A binder for this site on the IS3 family transposase of Rossellomorea marisflavi must cover a largely helical surface where greasy side chains lie among polar and charged ones. Burying the first kind is favorable, while burying the second costs hydrogen bonds to water. Every structure and outcome described here is a computational prediction, and none has been measured.

The target sequence is: MSIRLKESSNHSSGVSCSSIVTAYEKCLIKLAGEQEQYSNKTKARVIQELKDQYDVMSLVEVAKIPRSTYYYWEQRLDRPDKYADVKAQILLVAHTYEGRYAYRRVTEHLKMMGFQHDPKTILRLMHEMGLAGTPN

The starting binder, a 68-residue minibinder with three helices, is: MSELEEFKREMRKLIAKAVFITGNSKSTIIKAIELYVKGLKKKFGDDPKIKKYIELAEKLVEELKAEQ

This is the structural model for those sequences.
Amino acid sequence: MSIRLKESSNHSSGVSCSSIVTAYEKCLIKLAGEQEQYSNKTKARVIQELKDQYDVMSLVEVAKIPRSTYYYWEQRLDRPDKYADVKAQILLVAHTYEGRYAYRRVTEHLKMMGFQHDPKTILRLMHEMGLAGTPN
Amino acid sequence: MSELEEFKREMRKLIAKAVFITGNSKSTIIKAIELYVKGLKKKFGDDPKIKKYIELAEKLVEELKAEQ
Repeated sequence: MSIRLKESSNHSSGVSCSSIVTAYEKCLIKLAGEQEQYSNKTKARVIQELKDQYDVMSLVEVAKIPRSTYYYWEQRLDRPDKYADVKAQILLVAHTYEGRYAYRRVTEHLKMMGFQHDPKTILRLMHEMGLAGTPN
Repeated sequence: MSELEEFKREMRKLIAKAVFITGNSKSTIIKAIELYVKGLKKKFGDDPKIKKYIELAEKLVEELKAEQ
């Protein structure tokens, strides 16, 4: 069953369902990379980025998440992320090794720099950030 | 385009991604980069493969701090 957009006709604003879908997908790939499945947190971040340009109700329909799920994450996206420092470190390690993102190697590098984290946590965060590709 | 300018361009893209992913300010991310580079220099300063990265990153950090 396909989900129809809330509005079957334009209200003369120049925004179409095709335009919203394209903007959503581009932003999603920009933030999280190409994946088959995205977390509701990631989807909510995309909606938050686009809400000044597009109607939130249309965005949640495109993202296929409940409105309540979006507002749950909206309240949490602006709060300090307890993993913010380690996420920045993961990005920097990946940059140092020119995109070689094996999570065990990232975990080991961080440990040598004095940052000790569970490898499963590092893998989860890398996946959330769109960095969990196949190892070389 | 110089090696330094290409490095700066790629790192600024990474900073923008980090701001977006973490929700932290650009200044917070710049501080994280500065601390990372200091740690890299302390732990890997004698590794010739990393030494060049450190040199480029230090120049970028100085530029970013001047922009704040």

Each candidate is compared with the baseline, the best design up to that point.

The first candidate changes tyrosine 36 to histidine in the binder's second helix. Tyr36 rests against the target's Leu92, Val93 and Met113 and hydrogen-bonds to its Thr96. The swap is predicted to favor binding strongly, and it enters the baseline. His36 gives up Met113 but keeps the other contacts, and the binder's Tyr53 gains a hydrogen bond to Thr96. The smaller polar ring may let the helices seat better around that threonine.

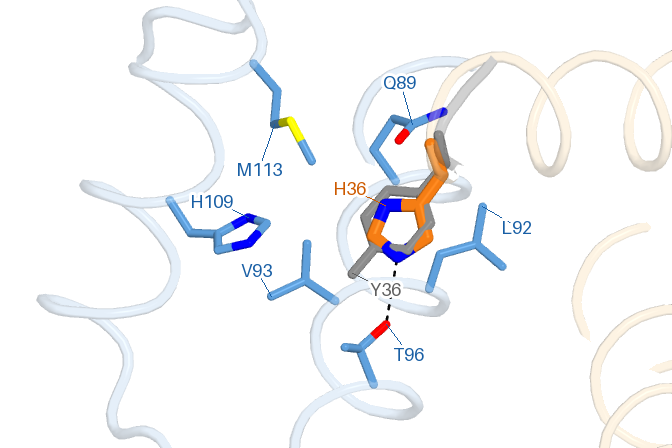
Tyrosine 36 to histidine near the target's Leu92, Val93 and Thr96, with the old binder laid onto the new pose, the old side chain gray, the new one orange and target residues blue. These views use one predicted model apiece and draw its polar contacts as dashes; some don't hold up in repeat predictions, and the text doesn't count them.

The next candidate combines leucine 35 to methionine, glycine 39 to phenylalanine and tyrosine 53 to phenylalanine. Leu35 lies against the target's Phe115, Gly39 grazes its Met113, and Tyr53, in the third helix, both packs against and hydrogen-bonds to its His95 and Thr96. Predicted binding goes down, so the baseline stands. Met35 and Phe39 add packing around Met113, but Phe53, lacking a hydroxyl, only brushes its former partners and is the likely liability.

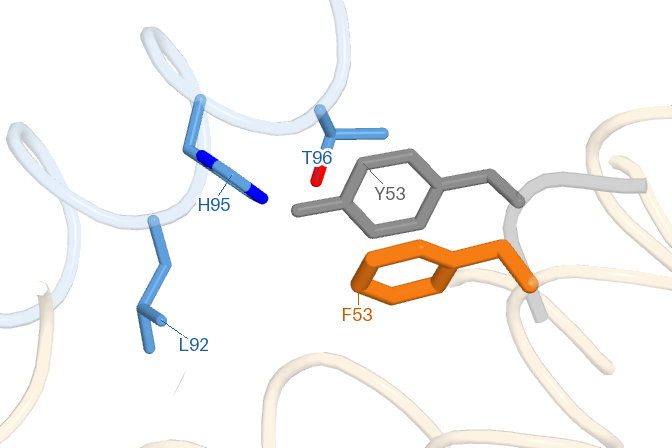
Tyrosine 53 to phenylalanine beside the target's His95 and Thr96.

Leucine 35 to methionine and glycine 39 to phenylalanine are then tried alone, again replacing a contact with the target's Phe115 and a faint one with its Met113. The pair is predicted to enhance affinity and joins the baseline. Met35 reaches both residues, while Phe39 covers the target's His109, Met112 and Met113. Burying this mostly nonpolar patch probably explains the gain, though the two swaps cannot be credited separately. The comparison also pins the previous loss on removing the Tyr53 hydroxyl.

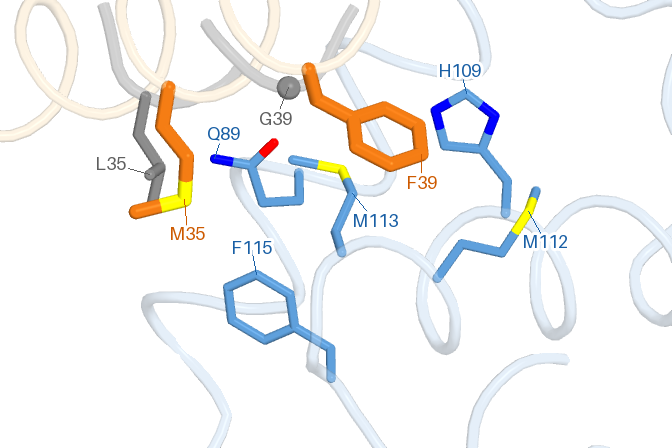
Leucine 35 to methionine and glycine 39 to phenylalanine by the target's His109, Met112, Met113 and Phe115.

Alanine 32 to methionine comes with phenylalanine 39 to serine. The binder's Ala32 makes a backbone hydrogen bond to the target's Gln89, and Phe39 covers the patch just described. Together the swaps strongly disfavor binding in the model. Met32 meets the target's Asp85 and Ala88 in place of that bond, Ser39 retains only Met113, and the binder's Tyr53 loses its bond to Thr96. Crowding at 32 and lost coverage at 39 are both plausible causes.

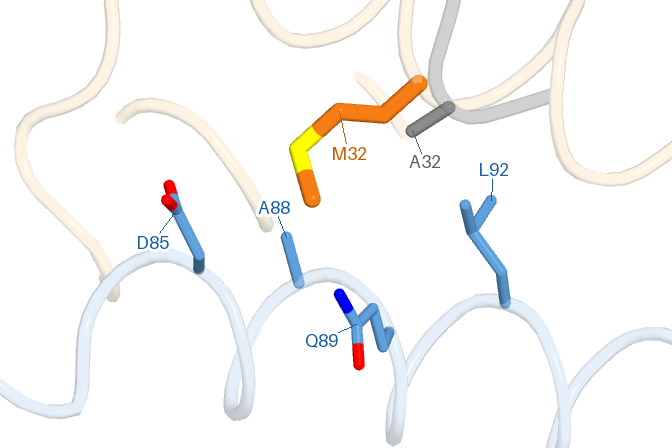
Alanine 32 to methionine near the target's Asp85, Ala88 and Gln89.

Lysine 43 to isoleucine alters a binder loop residue that skims the target's Met112. Computed binding falls. Ile43 makes no better contact, and the binder's Phe7 slips off the target's His95. A branched, greasy side chain may suit this loop poorly, but the local contacts do not explain the loss.

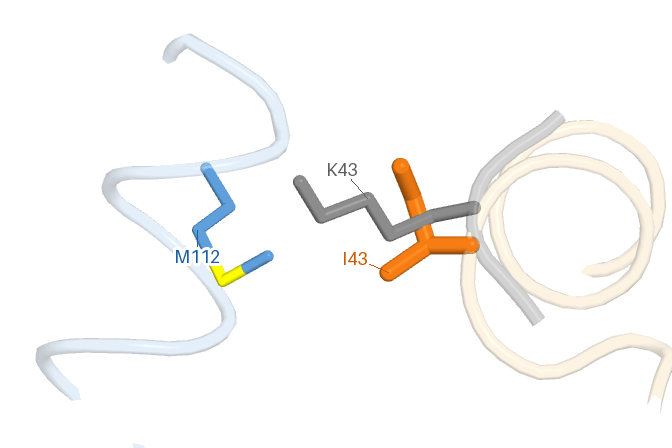
Lysine 43 to isoleucine beside the target's Met112.

In the first helix, glutamate 10 to leucine accompanies phenylalanine 20 to threonine. Glu10 lightly touches the target's His95, while Phe20 lies against its Leu31 and Arg45, with a backbone hydrogen bond to the latter. The expected result is a large drop in affinity. Leu10 finds no stable partner, Thr20 bonds to the target's Gln35, and the binder's Thr22 leaves the target's Ala84 and Ala88. The helix appears to shift, and either swap could be responsible.

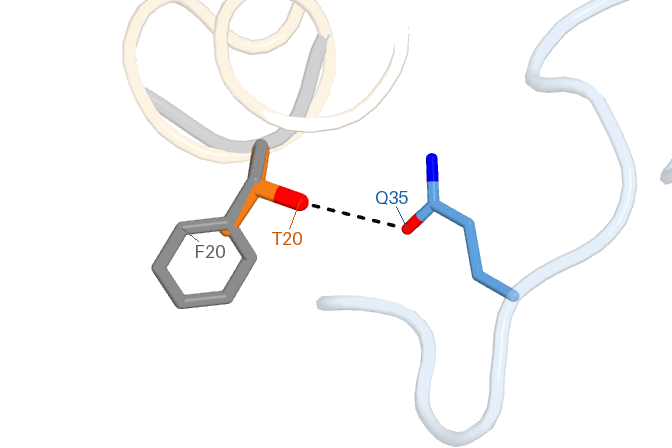
Phenylalanine 20 to threonine near the target's Gln35, with the old binder laid onto the new pose.

Another candidate pairs methionine 11 to histidine with phenylalanine 44 to tyrosine. Met11 packs against the target's His95, and the loop residue Phe44 brushes its Tyr97, His109 and Met112. These swaps are predicted to disfavor binding heavily. His11 still meets His95 and Tyr44 remains marginal, but the binder's Phe7, Phe20 and Thr22 all lose packing. Added polarity may unsettle the first helix, although neither swap is isolated.

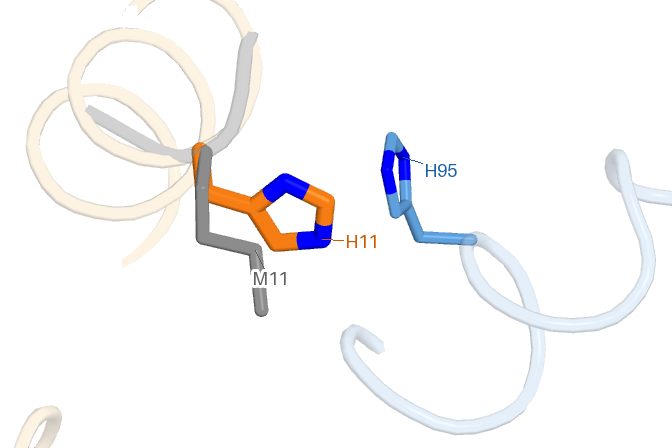
Methionine 11 to histidine at the target's His95, with the old binder laid onto the new pose.

Leucine 40 to aspartate changes a second-helix residue in light contact with the target's Thr96, Tyr97 and His109. Predicted binding drops sharply, and the model can no longer place the binder reliably. A carboxylate here would probably shed water without finding adequate partners, and aspartate also supports helices poorly. Even a lightly touching residue can thus constrain the chemistry.

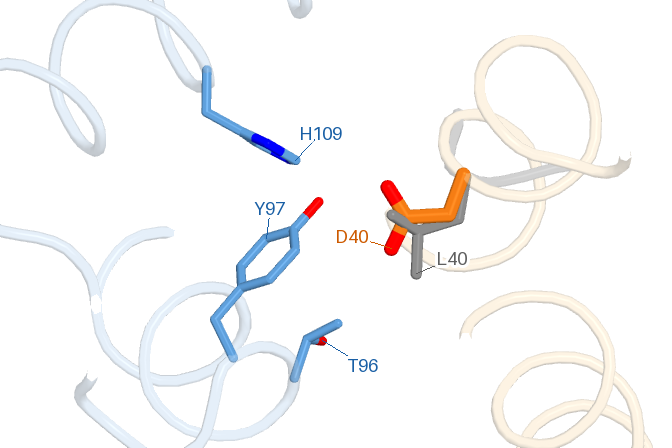
Leucine 40 to aspartate near the target's Thr96, Tyr97 and His109, with the variant laid onto the earlier design's pose.

Phenylalanine 44 to tyrosine returns, now with tyrosine 53 to arginine. Phe44 sits loosely by the target's Tyr97, His109 and Met112, whereas Tyr53 grips its His95 and Thr96. Modelled affinity is greatly reduced, and no trustworthy arrangement of the complex emerges. Arginine is probably a poor substitute for a rigid ring with a well-placed hydroxyl, but Tyr44 may contribute too.

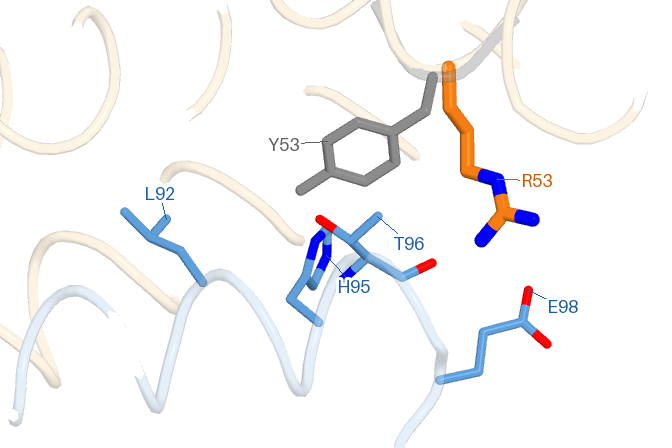
Tyrosine 53 to arginine near the target's His95 and Thr96, with the variant laid onto the earlier design's pose.

Lysine 17 to arginine is tested with asparagine 24 to threonine. Lys17 leans on the target's Leu91, and Asn24, in a loop, hydrogen-bonds to its Asp85. The prediction weighs strongly against binding. Arg17 keeps Leu91 and adds the target's Leu31 and a hydrogen bond to its Met129 backbone, but Thr24 holds no lasting contact. A salt bridge from the binder's Lys49 to the target's Glu98 also disappears. The lost polar links may outweigh the additions.

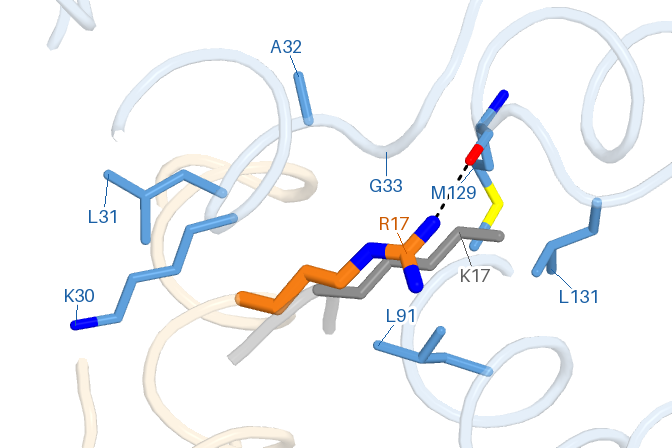
Lysine 17 to arginine among the target's Leu31, Leu91 and Met129.

The following candidate carries asparagine 24 to lysine, phenylalanine 39 to tyrosine and phenylalanine 44 to methionine. Asn24 bonds to the target's Asp85, Phe39 covers its His109, Met112 and Met113, and Phe44 grazes its Tyr97, His109 and Met112. Computed binding is far lower. Lys24 forms a salt bridge with Asp85, Tyr39 keeps the ring's contacts, and Met44 settles on Tyr97. However, the binder's Ala32 loses the target's Gln89, and its Met35 loses Met113 and Phe115, suggesting that the second helix is displaced.

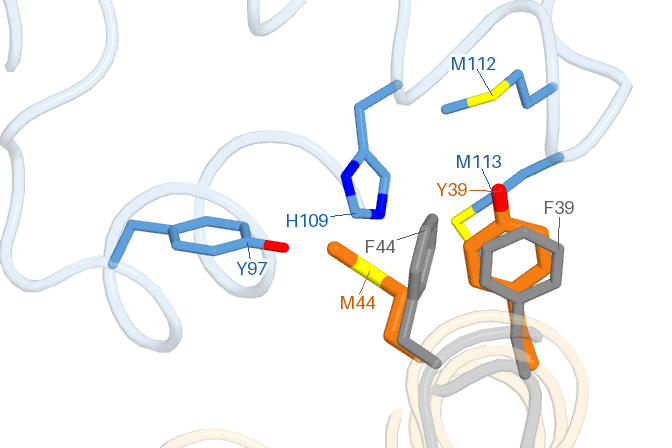
Phenylalanine 39 to tyrosine and phenylalanine 44 to methionine by the target's Tyr97, His109, Met112 and Met113.

Glutamate 10 to lysine, leucine 14 to proline and alanine 18 to valine all fall in the first helix. Leu14 rests on the target's Leu91 and His95, with Glu10 just reaching His95 and Ala18 just reaching Leu91. The combination is predicted to reduce affinity severely, leaving the binder's position uncertain. Proline is the leading suspect, since it lacks the amide hydrogen needed in mid-helix, but the other swaps are not cleared.

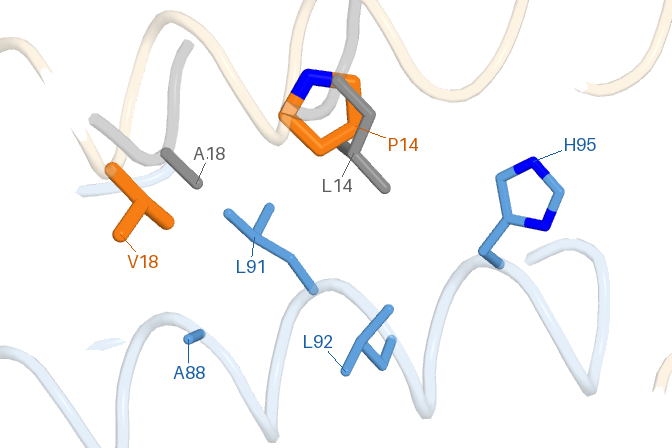
Leucine 14 to proline and alanine 18 to valine near the target's Leu91 and His95.

Glutamate 10 to aspartate shortens the acid that grazes the target's His95. Applied to the baseline, it is predicted to disfavor binding. Asp10 touches His95 just as faintly, and the salt bridge between the binder's Lys49 and the target's Glu98 is lost. The contacts do not show how these distant changes are connected.

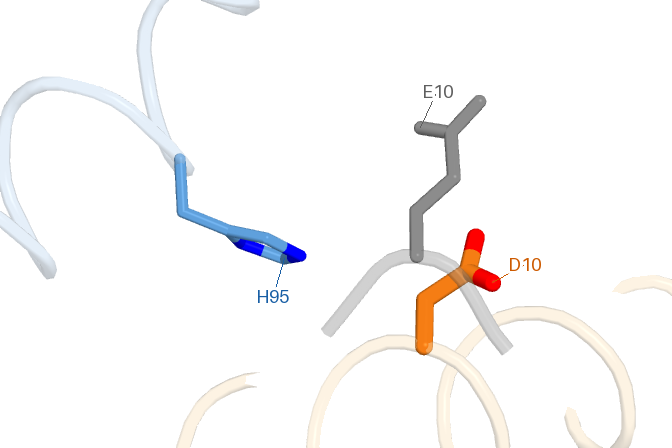
Glutamate 10 to aspartate beside the target's His95.

Glutamate 10 to aspartate is next combined with arginine 9 to alanine and phenylalanine 44 to proline. Arg9 has no consistent target partner, Glu10 skims the target's His95, and Phe44 brushes its Tyr97, His109 and Met112. Predicted binding goes up, and all three swaps enter the baseline. Asp10 now hydrogen-bonds to His95 and the binder's Leu40 packs against the target's Thr96, although the binder's Phe7 and Leu14 lose some packing. Neither Ala9 nor Pro44 holds a target contact, yet since Asp10 alone is unfavorable, one or both must matter. They may act by steadying the helix or reshaping the loop.

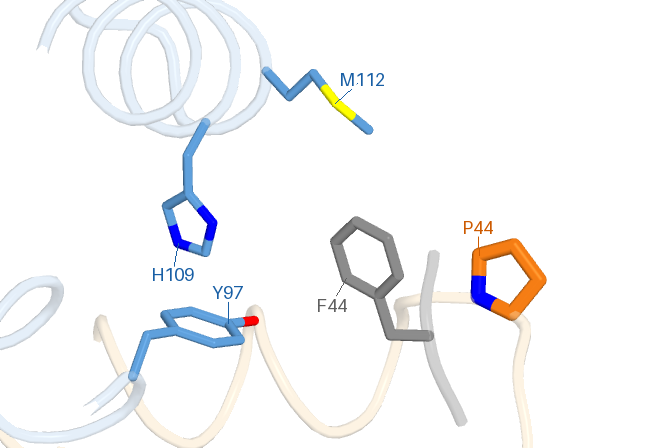
Phenylalanine 44 to proline near the target's Tyr97, His109 and Met112.

Isoleucine 50 to valine trims a third-helix side chain that lies against the target's Tyr97. The change is affinity-neutral in the model, and the baseline keeps isoleucine. Val50 preserves the contact, though the binder's Leu40 loosens from the target's Thr96. Either branched hydrocarbon seems adequate here.

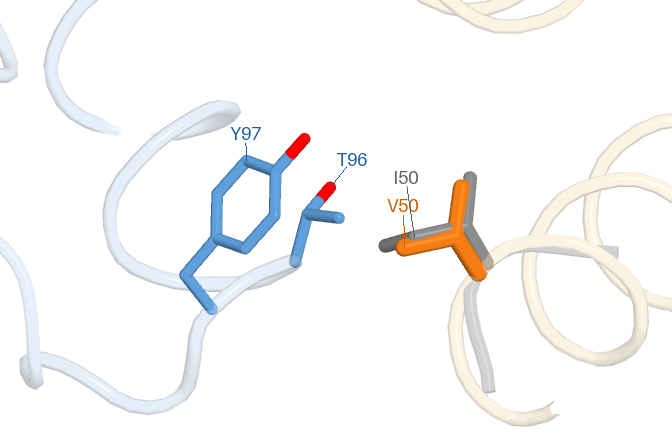
Isoleucine 50 to valine beside the target's Tyr97.

Lysine 17 to proline is paired with lysine 43 to tyrosine. In the current baseline, Lys17 lightly touches the target's Leu91, Met129 and Leu131, and Lys43 hydrogen-bonds to its Tyr97. The swaps are expected to disfavor binding strongly. Pro17 only grazes the target's Gln35, while Tyr43 trades the hydrogen bond for packing on its Met112. A distorted first helix and the missing bond could each contribute.

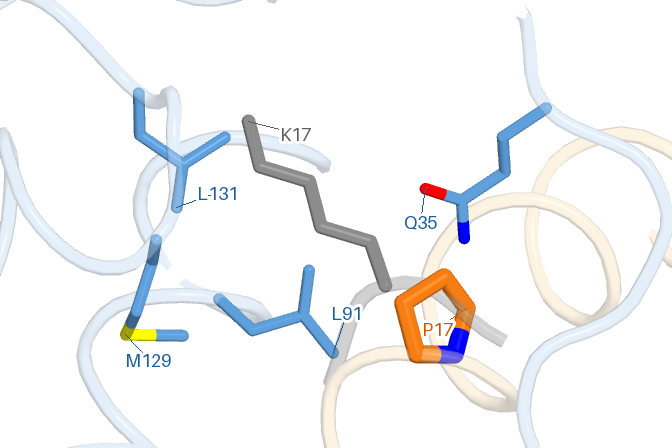
Lysine 17 to proline near the target's Gln35, Leu91, Met129 and Leu131.

Phenylalanine 7 to proline comes with phenylalanine 20 to leucine. Phe7 now only brushes the target's His95, and Phe20 has no persistent partner. Modelled binding falls steeply. Leu20 finds the target's Ala32, Gln35 and Thr42, but Pro7 holds no contact, and the binder's Asp10 and Met11 both leave His95. Proline may disrupt the stretch of helix that presents them, though its effect is not isolated.

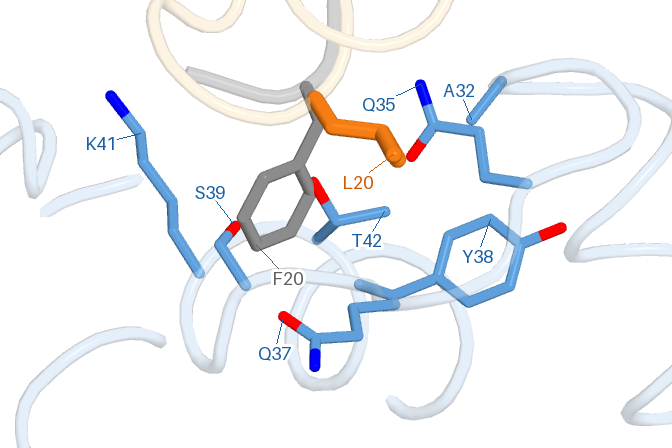
Phenylalanine 20 to leucine near the target's Ala32, Gln35 and Thr42.

The best design overall therefore carries arginine 9 to alanine, glutamate 10 to aspartate, leucine 35 to methionine, tyrosine 36 to histidine, glycine 39 to phenylalanine and phenylalanine 44 to proline. It is predicted to bind far better than the starting binder, with a confidently modelled interface.

Its sequence is: MSELEEFKADMRKLIAKAVFITGNSKSTIIKAIEMHVKFLKKKPGDDPKIKKYIELAEKLVEELKAEQ

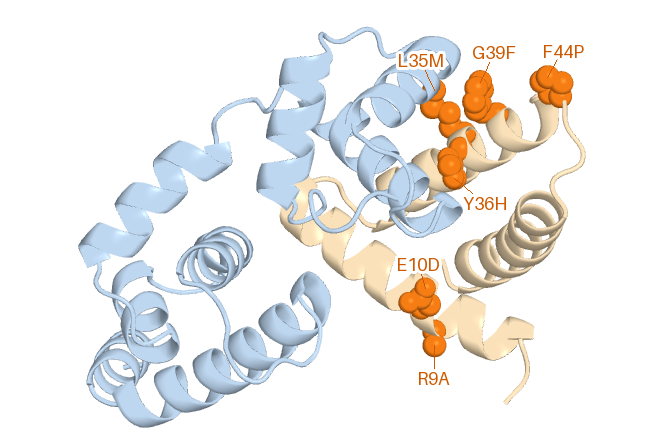
The final complex, with the target pale blue, the binder pale orange and side chains that differ from the start as orange spheres.

The predictions favor a binder that meets the target's His95 and Thr96 with polar groups and surrounds them with nonpolar packing. On the binder, this means histidine at 36 and a tyrosine, hydroxyl included, at 53. Methionine at 35 and phenylalanine at 39 together cover the target's patch around Met112, Met113 and Phe115, while the binder's Met11, Leu14, Ile21, Thr22 and Ile33 pack along the target helix from Ala84 to His95. Leucine suits binder position 40, lysine suits 43, and isoleucine or valine serves at 50. Aspartate at 10 is favored only in the company of Ala9 and Pro44.

The predictions argue against an acid at 40, isoleucine at 43 and phenylalanine at 53. Less directly, because these swaps came with others, they discourage proline within the first helix, bulk at 32 and serine at 39. New contacts at the edge of the site repeatedly accompany weaker predicted binding when established ones are lost, so each swap is best judged by its effect on the whole interface.